# Mutations in a minibinder against an Onchocercidae IF rod domain-containing protein

The binder covered a mostly helical surface of an IF rod domain-containing protein from Onchocercidae, spanning two helical stretches and the loop between them. This surface mixed hydrophobic side chains with charged ones.

Target sequence: MILLQNDAQLKILNEEVMSLRERHQKITAQLSNEPGVFLIYAKTIIRLEDEIRKIGAQVNKWIRELTEISKARTKLEVQFICLRSDIRLSTVDIEMANMDIDRIELNYRQLWNDFLYNNNSNNSEFVSNDNNSN

Starting binder sequence: MLTREERRRRYRRARRRPRRLLREHDESGGADSSQEALLEIFRAAAALGQAALDFLEAGDYEALEEVARELDR

All structures and binding outcomes here were predicted, and none was measured. Each design was made from, and compared with, the template, meaning the best design up to that point. The binder had 73 residues and three helices.

## F to V at position 42

Once V replaced F42, the binder became weaker in the prediction. From helix 2, F42 had rested against target L31, F38, Y41 and I45, whereas the variant had no reliable pose. Valine was probably too small for this hydrophobic patch. The template was retained.

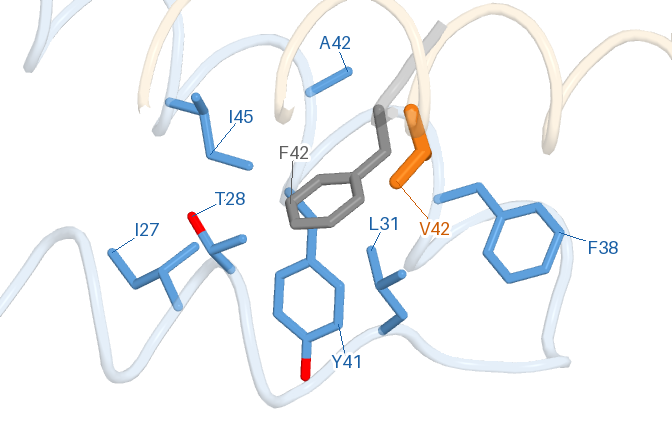
F to V at position 42 near target F38, Y41 and I45, with the old side chain gray, the new one orange and target residues blue. Throughout, dashed lines are the polar contacts of just the one model drawn; the text counts only contacts that most of the models share.

## A to E at position 45 and L to M at position 56

With these mutations, predicted affinity fell sharply. In helix 2, A45 had sat against target A42 and I45, and L56 against target V17 and I52. The variant could not be placed confidently. Burying a charged glutamate was a plausible cause, although the methionine may have contributed. Neither was kept.

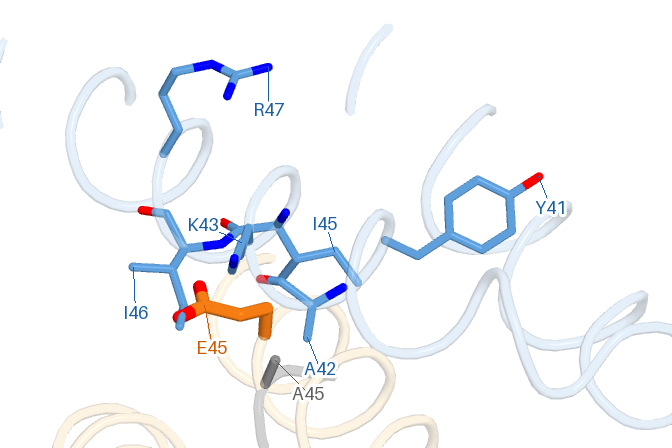
A to E at position 45, overlaid on the earlier pose, near target A42, I45 and I46.

## Y to R at position 11 and L to H at position 64

According to the model, this pair likely diminished binding greatly. Y11 in helix 1 had hydrogen-bonded to target E49, and L64 in helix 3 had lain against target R53. No dependable pose remained. Added positive charge or lost packing near target R53 could have been responsible, but the mutations were not separated. Both were dropped.

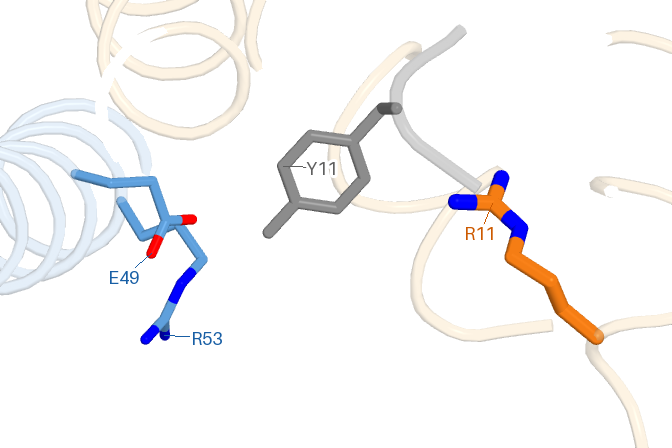
Y to R at position 11, overlaid on the earlier pose, with target E49 and R53.

## L to I at position 38 and L to V at position 39

Once these mutations were introduced, the modelled binder was neither tighter nor weaker. Both helix 2 positions still touched target F38, and binder I38 also reached target L39, while binder L53 lost target H24. Similar hydrophobic side chains seemed interchangeable here. The template was unchanged.

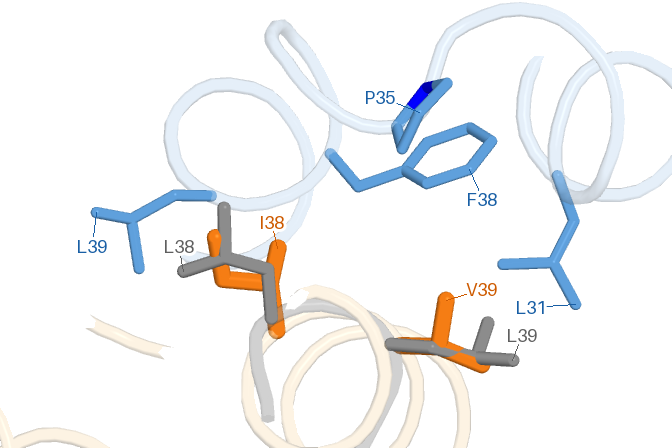
L to I at position 38 and L to V at position 39, near target F38 and L39.

## E to S at position 65

With serine here, expected affinity decreased. From helix 3, E65 had touched target A57, hydrogen-bonded to target N60 and formed a salt bridge with target R64. The variant's pose was uncertain, presumably because short, neutral serine could not replace these interactions. E65 stayed.

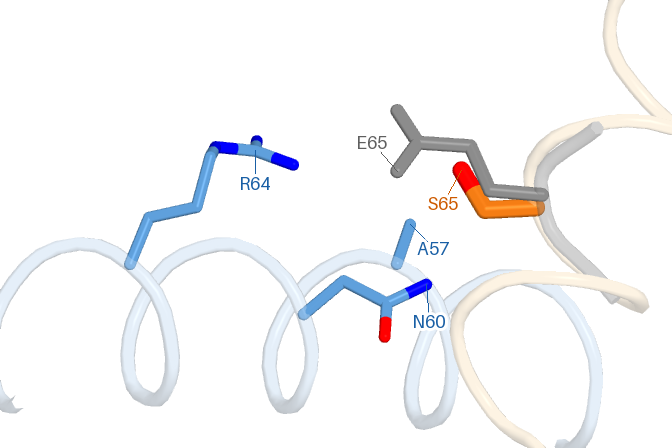
E to S at position 65, with target A57, N60 and R64.

## Q to D at position 50 and V to A at position 67

The model indicated that this pair likely enhanced binding. In helix 2, Q50 had only grazed target H24, whereas D50 formed a salt bridge with target R21. Binder D54 also paired with that arginine, and binder L53 gained target L20. Position 67, in helix 3, made no steady contact before or after. Charge pairing was a plausible explanation, though this design could not apportion credit. It became the template.

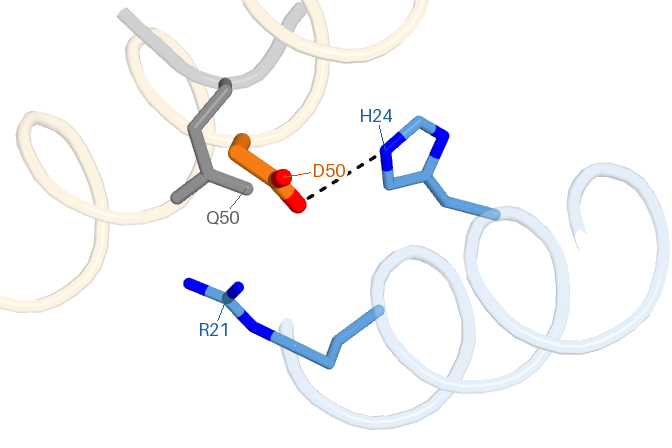
Q to D at position 50, with target R21 and H24.

## E to D at position 57

Once D replaced E57, the binder became much weaker in the model and had no confident placement. E57, in helix 2, had formed a salt bridge with target R21. Aspartate kept the charge but was one carbon shorter, suggesting that reach mattered. The mutation was discarded.

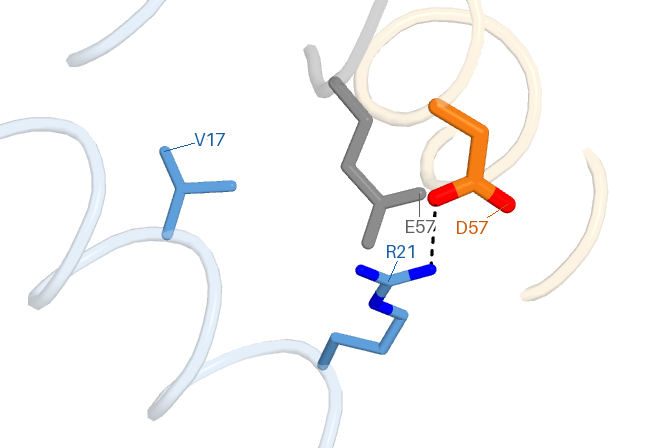
E to D at position 57, with target V17 and R21.

## A to L at position 45

With leucine here, computed affinity dropped steeply. A45 had fitted against target A42 and I45, and the variant lacked a trustworthy pose. Both the charged and the hydrophobic replacement had now appeared in much poorer designs, which pointed to limited space. Alanine was retained.

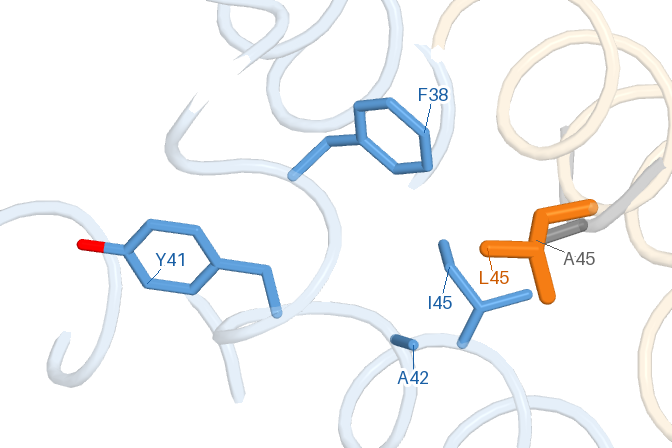
A to L at position 45, near target Y41, A42 and I45.

## G to A at position 59

By the model's account, this mutation likely diminished binding. Neither residue at this loop position steadily touched the target. Binder D60, L64 and A67 gained contacts with target V59, I63 and L66, respectively, while binder L53 lost target L20. The contacts gave no clear explanation, but the turn may have needed glycine's flexibility. G59 stayed.

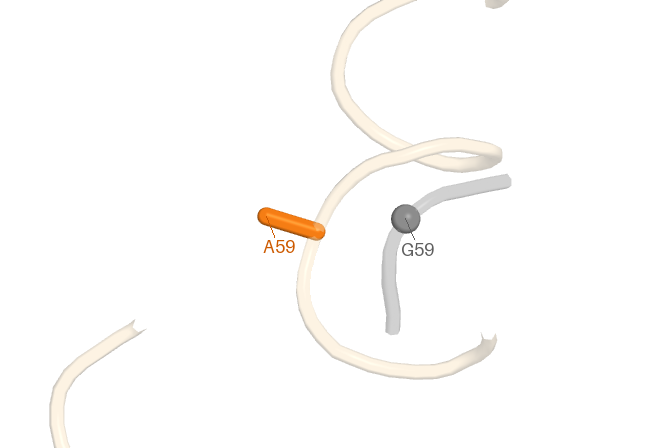
G to A at position 59, with no target residue close enough to draw.

## D to Q at position 50

Once glutamine was restored, the predicted binder became far weaker. Q50 made a backbone hydrogen bond with target H24, but the salt bridges from binder positions 50 and 54 to target R21 disappeared, as did the contact of binder L53 with target L20. Because A67 remained, this reversal isolated the benefit of D50, which was kept.

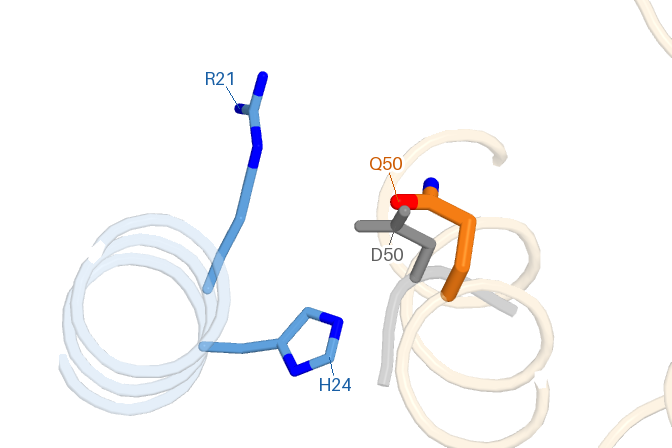
D to Q at position 50, with target R21 and H24.

## A to I at position 52 and A to Y at position 67

With these mutations, expected affinity decreased greatly and the pose became unreliable. A52 in helix 2 had sat against target I52, while A67 had no steady target contact. Either larger side chain could have crowded the interface or the binder's own fold. Neither was adopted.

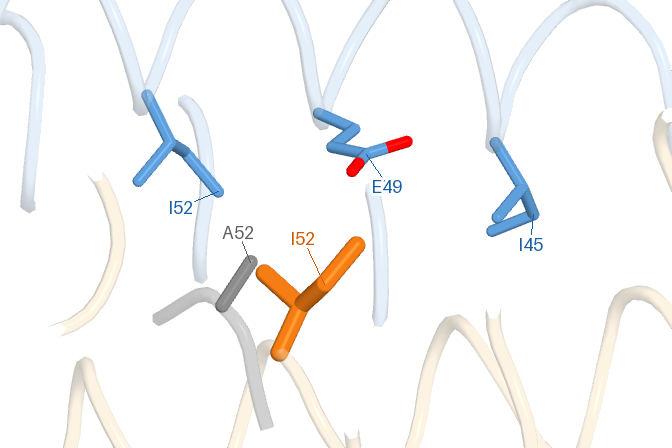
A to I at position 52, with target I45, E49 and I52.

## E to D at positions 57 and 70

The prediction was that this pair likely weakened binding severely. E57 had paired with target R21, E70 in helix 3 had no regular partner on the target, and the variant could not be reliably positioned. Shortening position 57 alone had already caused a large loss, so little could be inferred about position 70. The template stood.

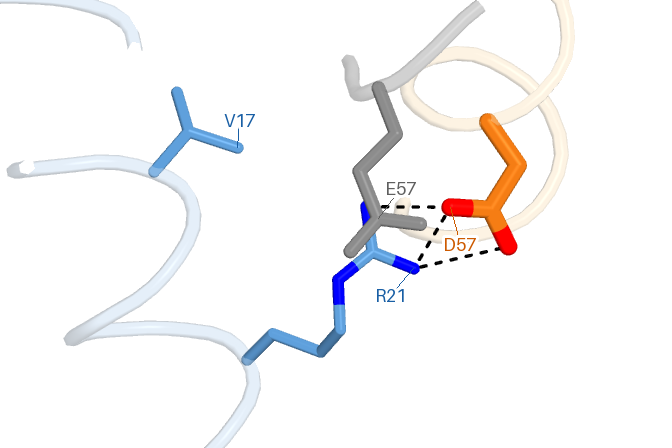
E to D at position 57, with target V17 and R21.

## A to S at position 68

Once S replaced A68, the modelled binder became tighter. The alanine in helix 3 had made no steady target contact, whereas serine lay against target R53. A small polar group may have suited the arginine's surroundings, although no hydrogen bond was seen. This design became the template.

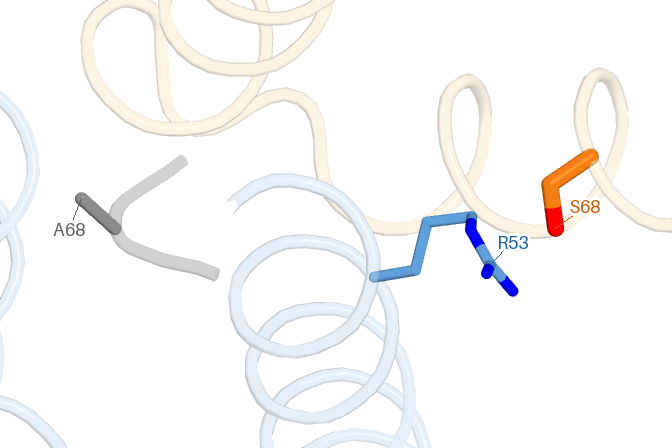
A to S at position 68 beside target R53, with the old binder overlaid on the new pose.

## L to D at position 38

With aspartate here, predicted affinity increased. In this template, L38 in helix 2 had rested on target P35, whereas D38 only brushed target G36, F38 and L39. Binder Q35 moved from target P35 to F38 and hydrogen-bonded to the backbone of target S32, and binder I41 gained target L39. The benefit may have come from this resettling along the target loop. D38 was carried forward.

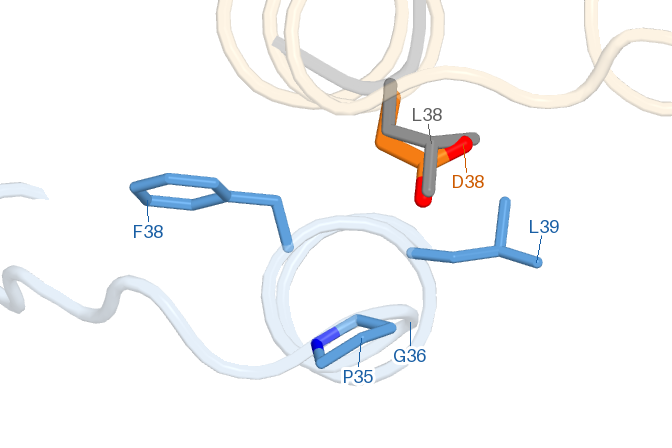
L to D at position 38, with target P35, G36, F38 and L39.

## L to E at position 71

In the model, this mutation likely had no effect on binding. Neither side chain, near the end of helix 3, consistently touched the target, which probably explained the tolerance for charge. L71 was retained.

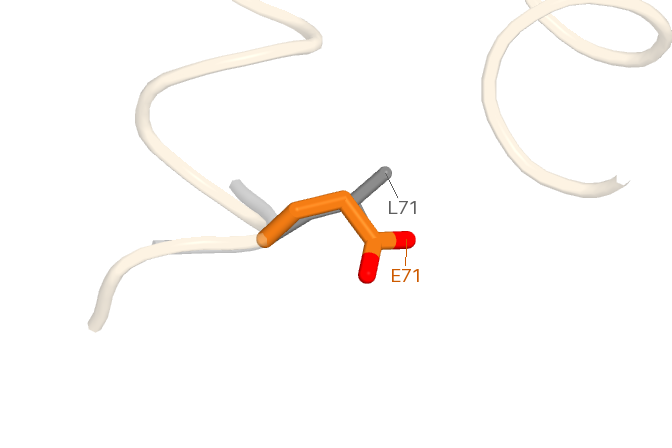
L to E at position 71, with no target residue close enough to draw.

## L to M at position 53

Once M replaced L53, the binder became much weaker in the prediction. From helix 2, leucine had contacted target L20, R21, H24 and I52, but methionine kept only R21 and H24. Binder Q35 also lost target S32 and F38, and binder F42 lost target I27. Branched leucine apparently bridged the target helices better than linear methionine, and it was kept.

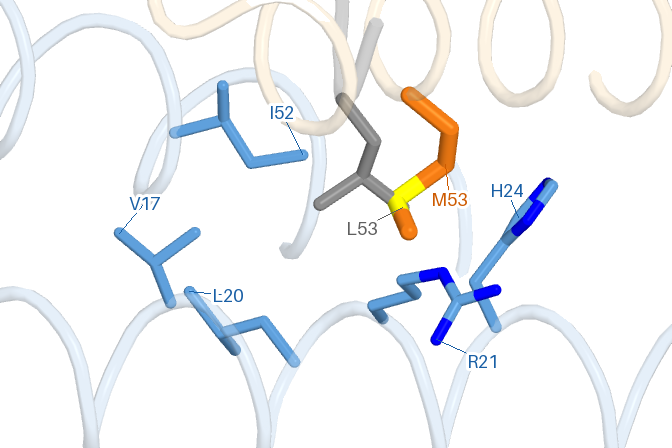
L to M at position 53, with target L20, R21, H24 and I52.

## S to A at position 33

With alanine here, computed affinity stayed about level. This loop position had no steady target contact in either form, so the hydroxyl seemed dispensable. The template was unchanged.

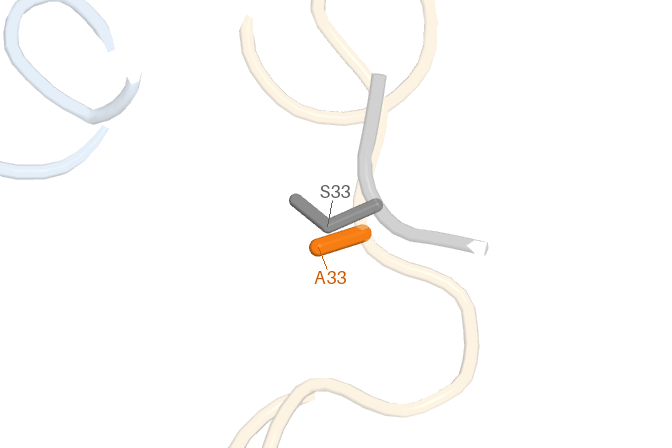
S to A at position 33, with no target residue close enough to draw.

## S to A at position 33 and L to E at position 71

The model suggested that this combination likely left binding unchanged, as each mutation had alone. Neither position engaged the target, and binder R19 lost a salt bridge with target D50 without evident cost. Neither mutation was adopted.

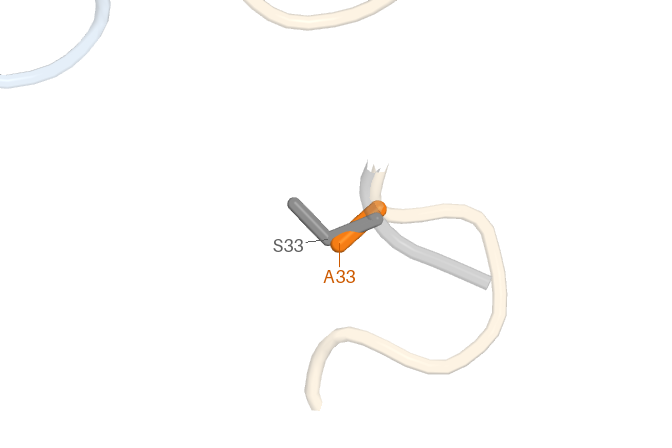
S to A at position 33 in the double variant, with no target residue close enough to draw.

## Q to V at position 35

Once V replaced Q35, predicted binding was about the same. Valine, in helix 2, kept the contact with target F38 but lost the hydrogen bond to the backbone of target S32. Binder D38 gained one to the backbone of target G36, along with packing on target F38 and L39, perhaps offsetting this and other lost contacts. Q35 stayed.

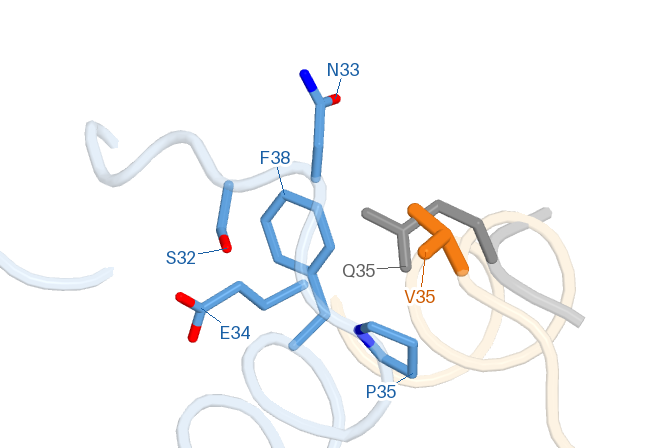
Q to V at position 35, near target S32, P35 and F38.

## The final design and the target's preferences

The best design carried L to D at position 38, Q to D at position 50, V to A at position 67 and A to S at position 68. It was predicted to bind far better than the starting binder, with a confidently modelled interface.

Final binder sequence: MLTREERRRRYRRARRRPRRLLREHDESGGADSSQEADLEIFRAAAALGDAALDFLEAGDYEALEEASRELDR

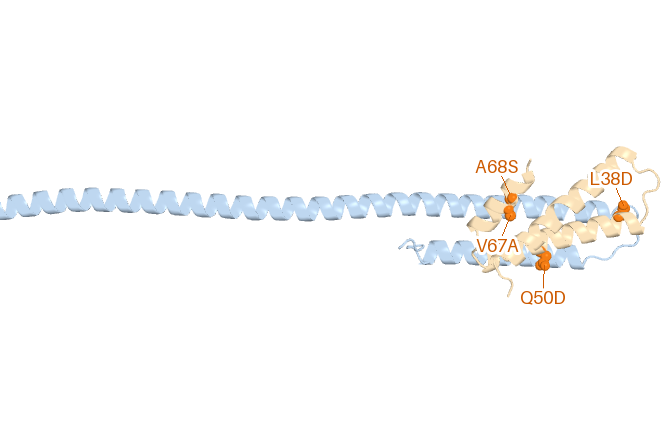
The final complex, with the target pale blue, the binder pale orange and side chains differing from the start as orange spheres.

The predictions favored an interface carried mainly by binder helix 2: a large aromatic at position 42 against target F38, Y41 and I45, alanine at 45, and leucine at 53 between target L20 and I52. Acidic residues were favored around target R21, with aspartate at 50, supported by D54, and the longer glutamate at 57. In helix 3, the model preferred glutamate at 65 for target N60 and R64, and serine at 68 beside target R53. Aspartate suited position 38 at the interface's edge, while positions 33, 35, 39 and 71 tolerated the substitutions tried.

The predictions argued against shrinking binder F42, enlarging A45, shortening E57, removing the charge of D50 or E65, and replacing L53 or G59. Changes to Y11, A52, L56 and L64 appeared only in much poorer double mutants, so their individual importance remained uncertain.